Designing a minibinder against a Brevibacterium excisionase-family protein

The target is a DNA binding domain-containing protein of the excisionase family from Brevibacterium.

Target sequence: MNTTKEAQEPLTLSSQEAAAMIPMGINQFRAAVRRGEIPHVKLGTKIRIPRRRFLDFINGEEES

Starting binder sequence: MSEEELRTALRLVRRQADASADDPSLRRRFLEVRRELEAGAANPRRAARIALRKVERIIREAKEPSVQIYVFLLRLQELVAAS

Predicted starting complex, target first:
Amino acid sequence: MNTTKEAQEPLTLSSQEAAAMIPMGINQFRAAVRRGEIPHVKLGTKIRIPRRRFLDFINGEEES
Amino acid sequence: MSEEELRTALRLVRRQADASADDPSLRRRFLEVRRELEAGAANPRRAARIALRKVERIIREAKEPSVQIYVFLLRLQELVAAS
């Protein structure tokens, strides 16, 4: 059985949610997304941040 | 103060200096941050706070600071809070 509550691990974050995890203003964050520095996907007109890829990115787990 | 956190900060600032090879002024500023962290073994909280201030200034003066600088800033904030 799958517990499908919204409170469980969302697969993506909004720009506001992701920007809150680093000391970066929302305008700076959105500019970085458009430059391609931050992993993202487009869902219609909205930009979503893949949660796992973003957490790996800011925690440095992808690099050695 | 955790030695692992300091080692991580030193690794990240080295990467920032290397990533700034085409901007000698910026590279020099990151090398100054590295020297501050290395020299601060006797007073690591103060060294981390000084390094934090230097990075915040780099961000303020940059037109479009990279995300990696903000990640480095986050690690410095953690280093200050951990001690």

Every structure and outcome here is a computed prediction, and nothing has been measured.

The first design makes three substitutions in the starting binder: D18→R in helix 1, and I69→V and E78→R in helix 4. None of the original residues touches the target consistently. The combination is computed to be favorable and becomes the parent, the design on which further changes are built. R78 hydrogen-bonds to target N59, binder Y70 and L74 gain packing against target I22 and I58, and binder R75 moves its hydrogen bonding to the backbone of N59. R78 is a plausible contributor, though the substitutions cannot be separated.

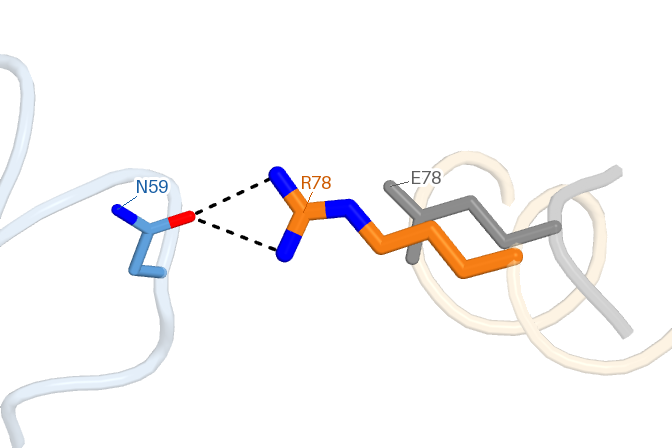
E78→R beside target N59, with the old side chain gray, the new one orange and the target blue. Dashes in these pictures mark polar contacts in a single prediction; the text goes by what most predictions agree on, which may be fewer bonds.

R15→G removes a helix 1 side chain that rests against target E62 and forms a salt bridge with it. This is expected to hurt. Glycine makes no lasting contact, and may also loosen the helix.

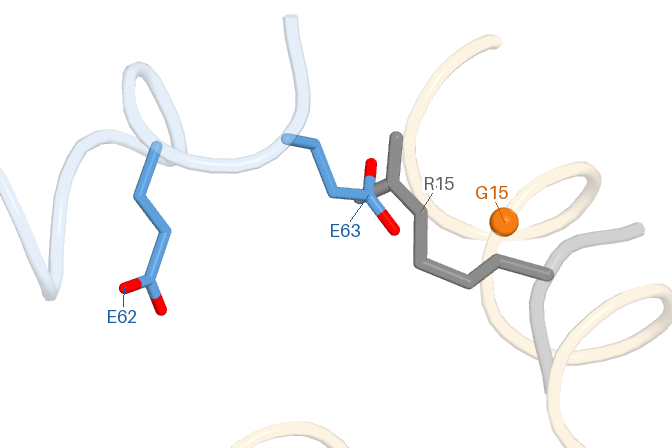
R15→G with target E62 and E63.

R15→F replaces the same partner of target E62 with an aromatic ring. The calculation disfavors it. Phenylalanine also fails to engage the target, suggesting that bulk cannot stand in for positive charge beside this acidic tail.

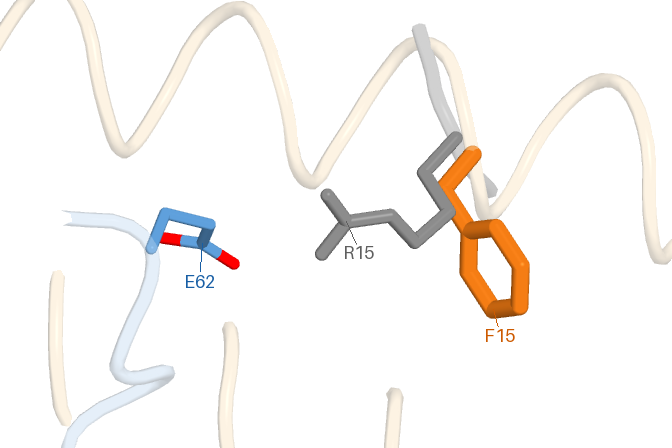
R15→F with target E62.

Next come L12→N, S66→Y and V67→K. L12 and S66 only graze the target, while V67 in helix 4 nestles among target M24, E37, I38 and F57. Predicted binding is far weaker, with no reliable placement of the binder. Burying a lysine in that largely nonpolar pocket is a likely, though unisolated, cause.

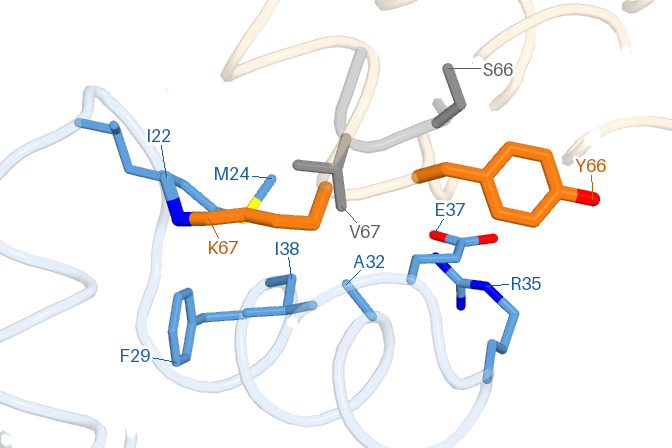
V67→K and S66→Y with target residues including M24, E37 and I38.

F30→L, away from the interface in helix 2, is combined with Y70→A and L74→S in helix 4. Y70 lies across target I22, P23 and M24 and hydrogen-bonds to Q28, while L74 touches target P23 and I58. Expected affinity is about unchanged, and the parent stays. The binder shifts, with A70 against target P23 and S74 touching target I22 and hydrogen-bonding to the M21 backbone. This rearrangement may offset the lost packing.

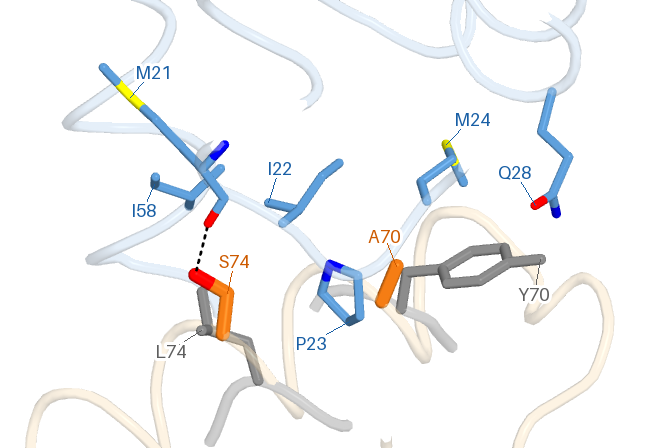
Y70→A and L74→S with target M21 to M24, Q28 and I58.

Another design carries E64→Q, Q68→R, Y70→I and L73→Y. E64, in the loop before helix 4, forms a salt bridge with target R35; Q68 is peripheral, and Y70 and L73 both meet target P23. The set is expected to reduce affinity sharply, and no dependable complex emerges. Losing the salt bridge while reshaping the packing may be too much at once.

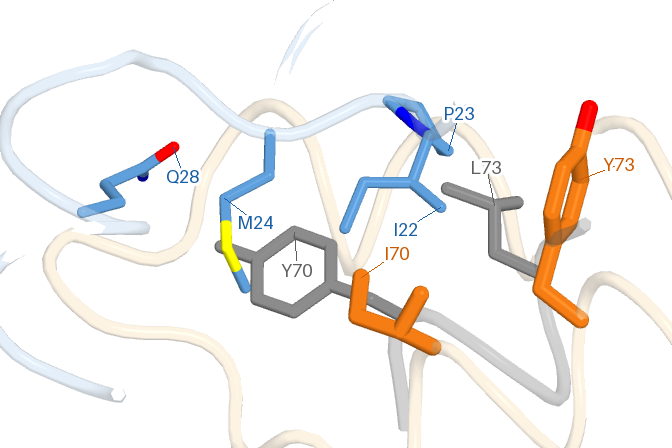
Y70→I and L73→Y with target I22, P23, M24 and Q28.

E64→H, Y70→F, L74→I and R75→K alter residues that contact, among others, target R35, Q28, I58 and N59, respectively. The result is computed to be highly unfavorable, leaving the binder's position uncertain. Even conservative swaps may add up: phenylalanine lacks tyrosine's hydroxyl, and isoleucine branches closer to the backbone than leucine.

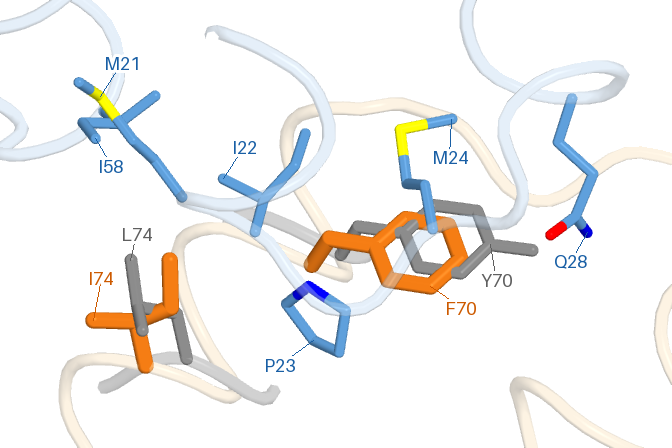
Y70→F and L74→I with target M21 to M24, Q28 and I58.

A62→T, at a loop position clear of the target, accompanies E64→G, Y70→K and R75→N, which replace partners of target R35, the I22 to M24 loop and N59. The calculation strongly disfavors this design and finds no convincing binding mode. A lost salt bridge and a charge against the nonpolar loop could both contribute.

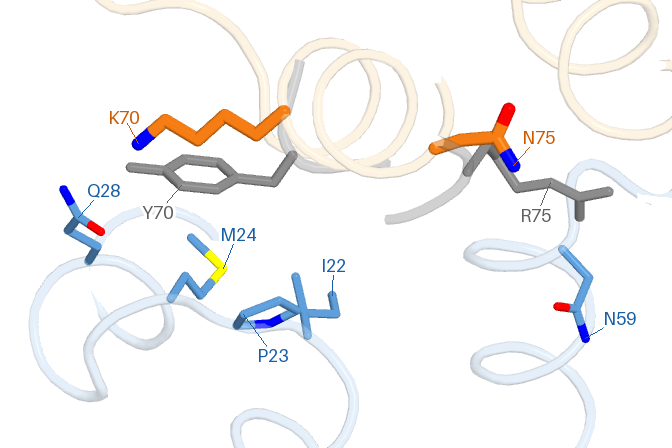
Y70→K and R75→N with target I22 to M24, Q28 and N59.

R75→Q alone changes the helix 4 residue that hydrogen-bonds to the backbone of target N59. This design is predicted to bind more tightly and becomes the parent. Q75 hydrogen-bonds to the backbone of target I58 and leans on N59, while binder L12 gains contact with target G60. The shorter, neutral amide probably fits this helix end more snugly.

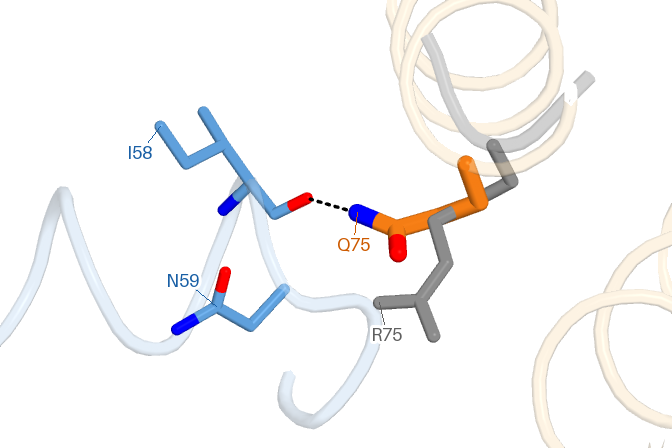
R75→Q with target I58 and N59.

P24→G changes a helix 2 residue with no regular target contact. It is expected to reduce affinity. Glycine stays clear of the target too, but binder R15 loses a hydrogen bond to the backbone of target G60. Any effect is presumably indirect, perhaps through added flexibility.

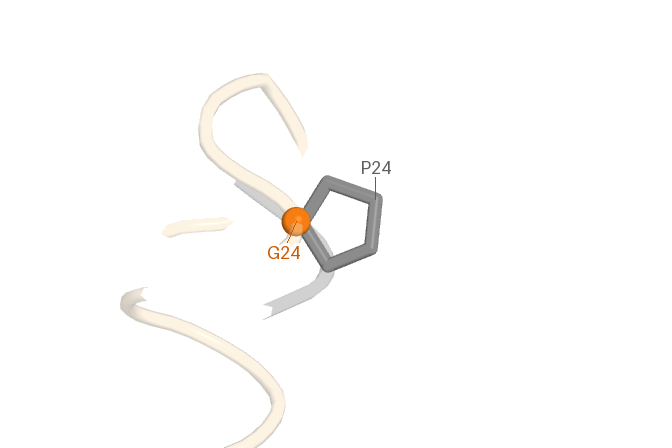
P24→G, with no target residue close enough to draw.

R11→P, E64→G, V71→A and L73→P replace residues touching target G60, R35, I58 and P23, respectively. Together they are expected to hurt badly, and the binder cannot be placed with confidence. Proline lacks the backbone NH that helices rely on, so helices 1 and 4 may be distorted as well as stripped of contacts.

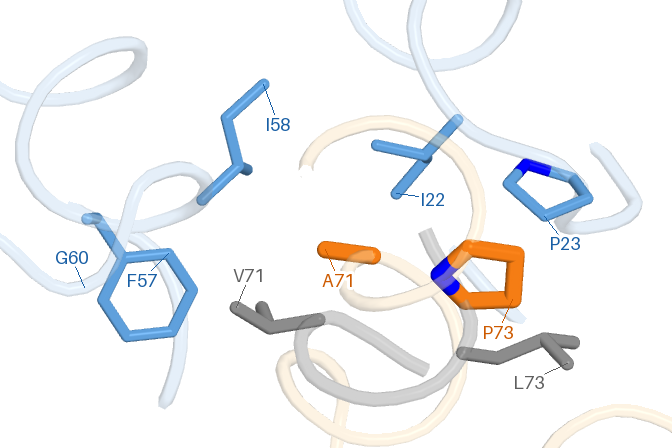
V71→A and L73→P with target I22, P23, F57, I58 and G60.

R78→E restores the starting glutamate where arginine hydrogen-bonds to target N59. Binding is predicted to be much weaker, with no trustworthy arrangement of the complex. This single change shows that position 78 matters in this parent. Glutamate cannot donate arginine's hydrogen bond and may be repelled by the target's acidic tail.

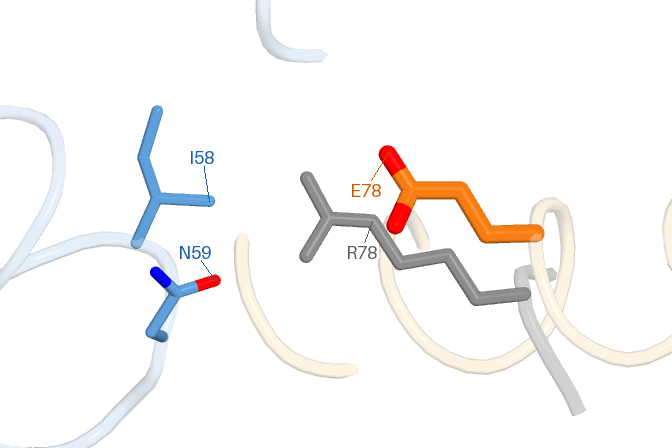
R78→E with target I58 and N59.

M1→S and A82→S near the binder's ends join A17→V in helix 1 and P24→G in helix 2. None of these positions holds a target contact. The calculation favors the set, which becomes the parent. The new residues also stay off the target, so contacts do not explain the gain. P24→G was unfavorable alone; its companions may outweigh it or change its effect.

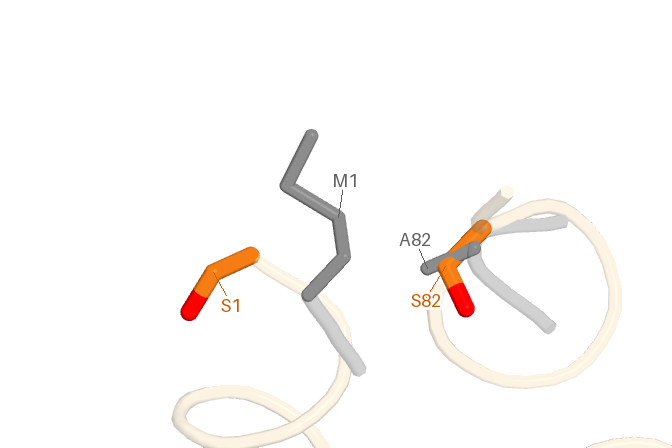
M1→S and A82→S, with no target residue close enough to draw.

R11→Y, P65→Y, S66→R and Q75→L follow. R11 and Q75 hydrogen-bond to the target backbone at G60 and I58, whereas P65 and S66 merely brush target R35 and E37. The design is computed to be very unfavorable. Y11 and L75 lose contact while the two loop positions remain marginal, pointing to the missing hydrogen bonds as a likely cost.

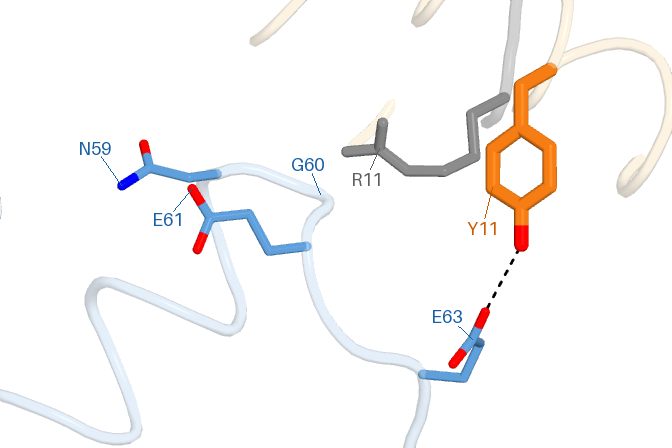
R11→Y with target N59, G60, E61 and E63.

R15→K, R18→K and Y70→T come together. In this parent R15 pairs with target E63, R18 has no steady partner, and Y70 covers the target's I22 to M24 loop. A large drop in affinity is expected. K15 forms a salt bridge with target E62 instead, and T70 keeps target P23 and M24 but loses I22 and Q28. Binder V67 also loses its backbone hydrogen bond to target E37, so the interface may loosen more widely.

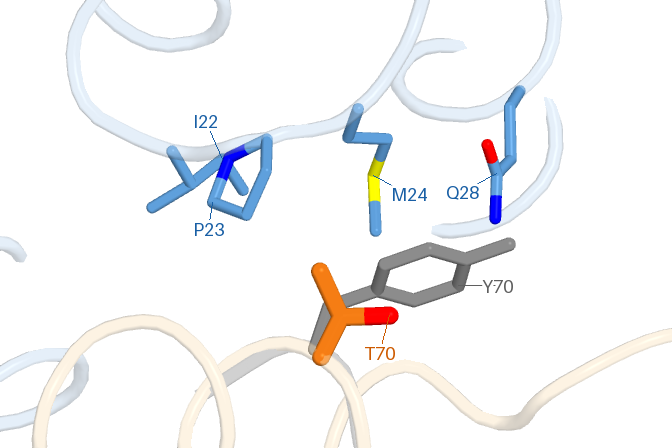
Y70→T with target I22, P23, M24 and Q28.

L12→Q, Y70→I, Q75→H and R78→S change that tyrosine along with three residues contacting target I58 to G60. The calculation disfavors them heavily and yields no credible docking. Disturbing both patches together may leave too little to hold the binder.

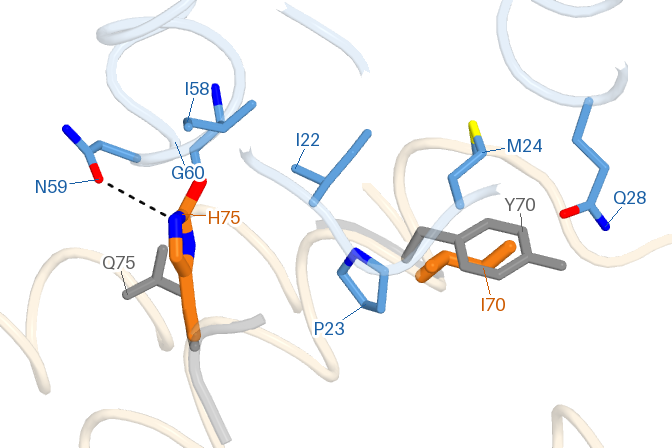
Y70→I and Q75→H with target I22 to M24, Q28 and I58 to G60.

V67→P, L74→F and R78→L alter the pocket-filling valine, the leucine against target P23 and I58, and the arginine bonded to target N59. The design is predicted to bind far more weakly. P67 and F74 add contacts with target A32 and I22, respectively, but P67 loses the backbone hydrogen bond to target E37 and L78 disengages. Extra nonpolar contact apparently does not repay those losses.

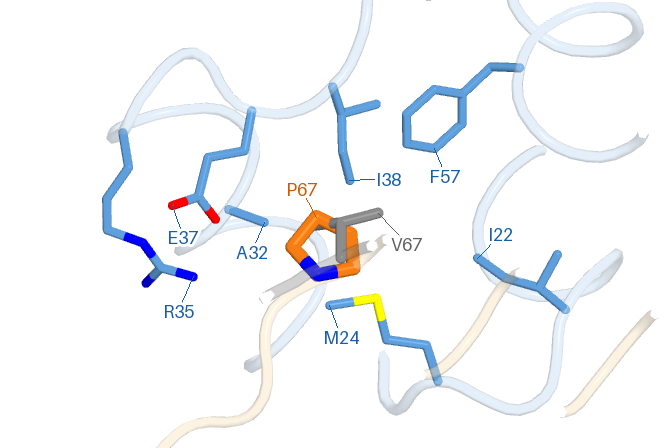
V67→P with target residues including M24, A32, E37, I38 and F57.

Q68→R, Y70→I and L74→Y replace a glutamine that skims the target's tail and two residues lying against target P23. This is expected to hurt substantially. R68 gains a salt bridge to target E62 and Y74 reaches target I22, but I70 gives up target I22 and Q28. That loss, or crowding by Y74, may outweigh the gains.

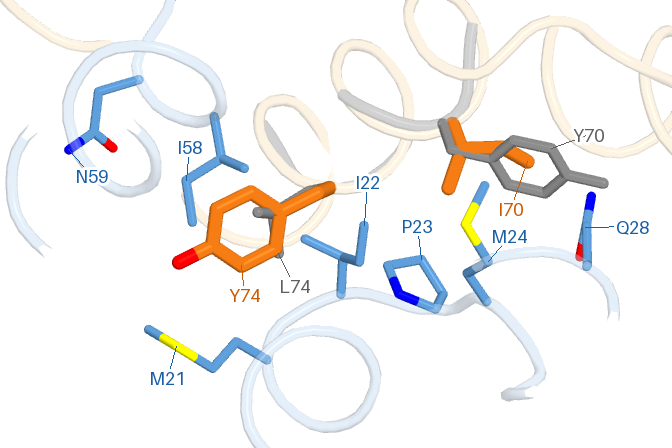
Y70→I and L74→Y with target M21 to M24, Q28, I58 and N59.

The best design overall carries M1→S, A17→V, D18→R, P24→G, I69→V, R75→Q, E78→R and A82→S. It is predicted to bind far more tightly than the starting binder, with a confidently modelled interface.

Final binder sequence: SSEEELRTALRLVRRQVRASADDGSLRRRFLEVRRELEAGAANPRRAARIALRKVERIIREAKEPSVQVYVFLLQLQRLVASS

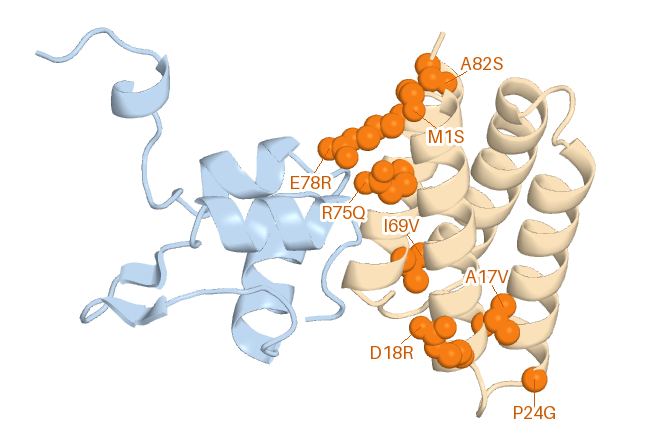
The final complex, with the target pale blue, the binder pale orange and side chains that differ from the start as orange spheres.

The predictions favor a binder whose helix 4 presents a nonpolar face: V67 in the pocket of target M24, E37, I38 and F57, with its backbone free to hydrogen-bond, and V71, L73 and L74 against the target's P23 and I58 surface. Tyrosine suits position 70, combining packing with a hydrogen bond to target Q28. It is never changed alone, however, and alanine is tolerated alongside L30 and S74 in a shifted complex.

Around that face, the predictions favor hydrogen-bond donors at binder R11, Q75 and R78 for target I58 to G60, a positive R15 for the acidic tail, and a negative E64 opposite target R35. Single substitutions give the clearest support to R15, Q75 and R78. The predictions disfavor glutamate at 78 and loss of the charge at 15. On the weaker evidence of combined changes, they also argue against lysine at 67, prolines in the contacting helices, and trading hydrogen bonds for nonpolar bulk.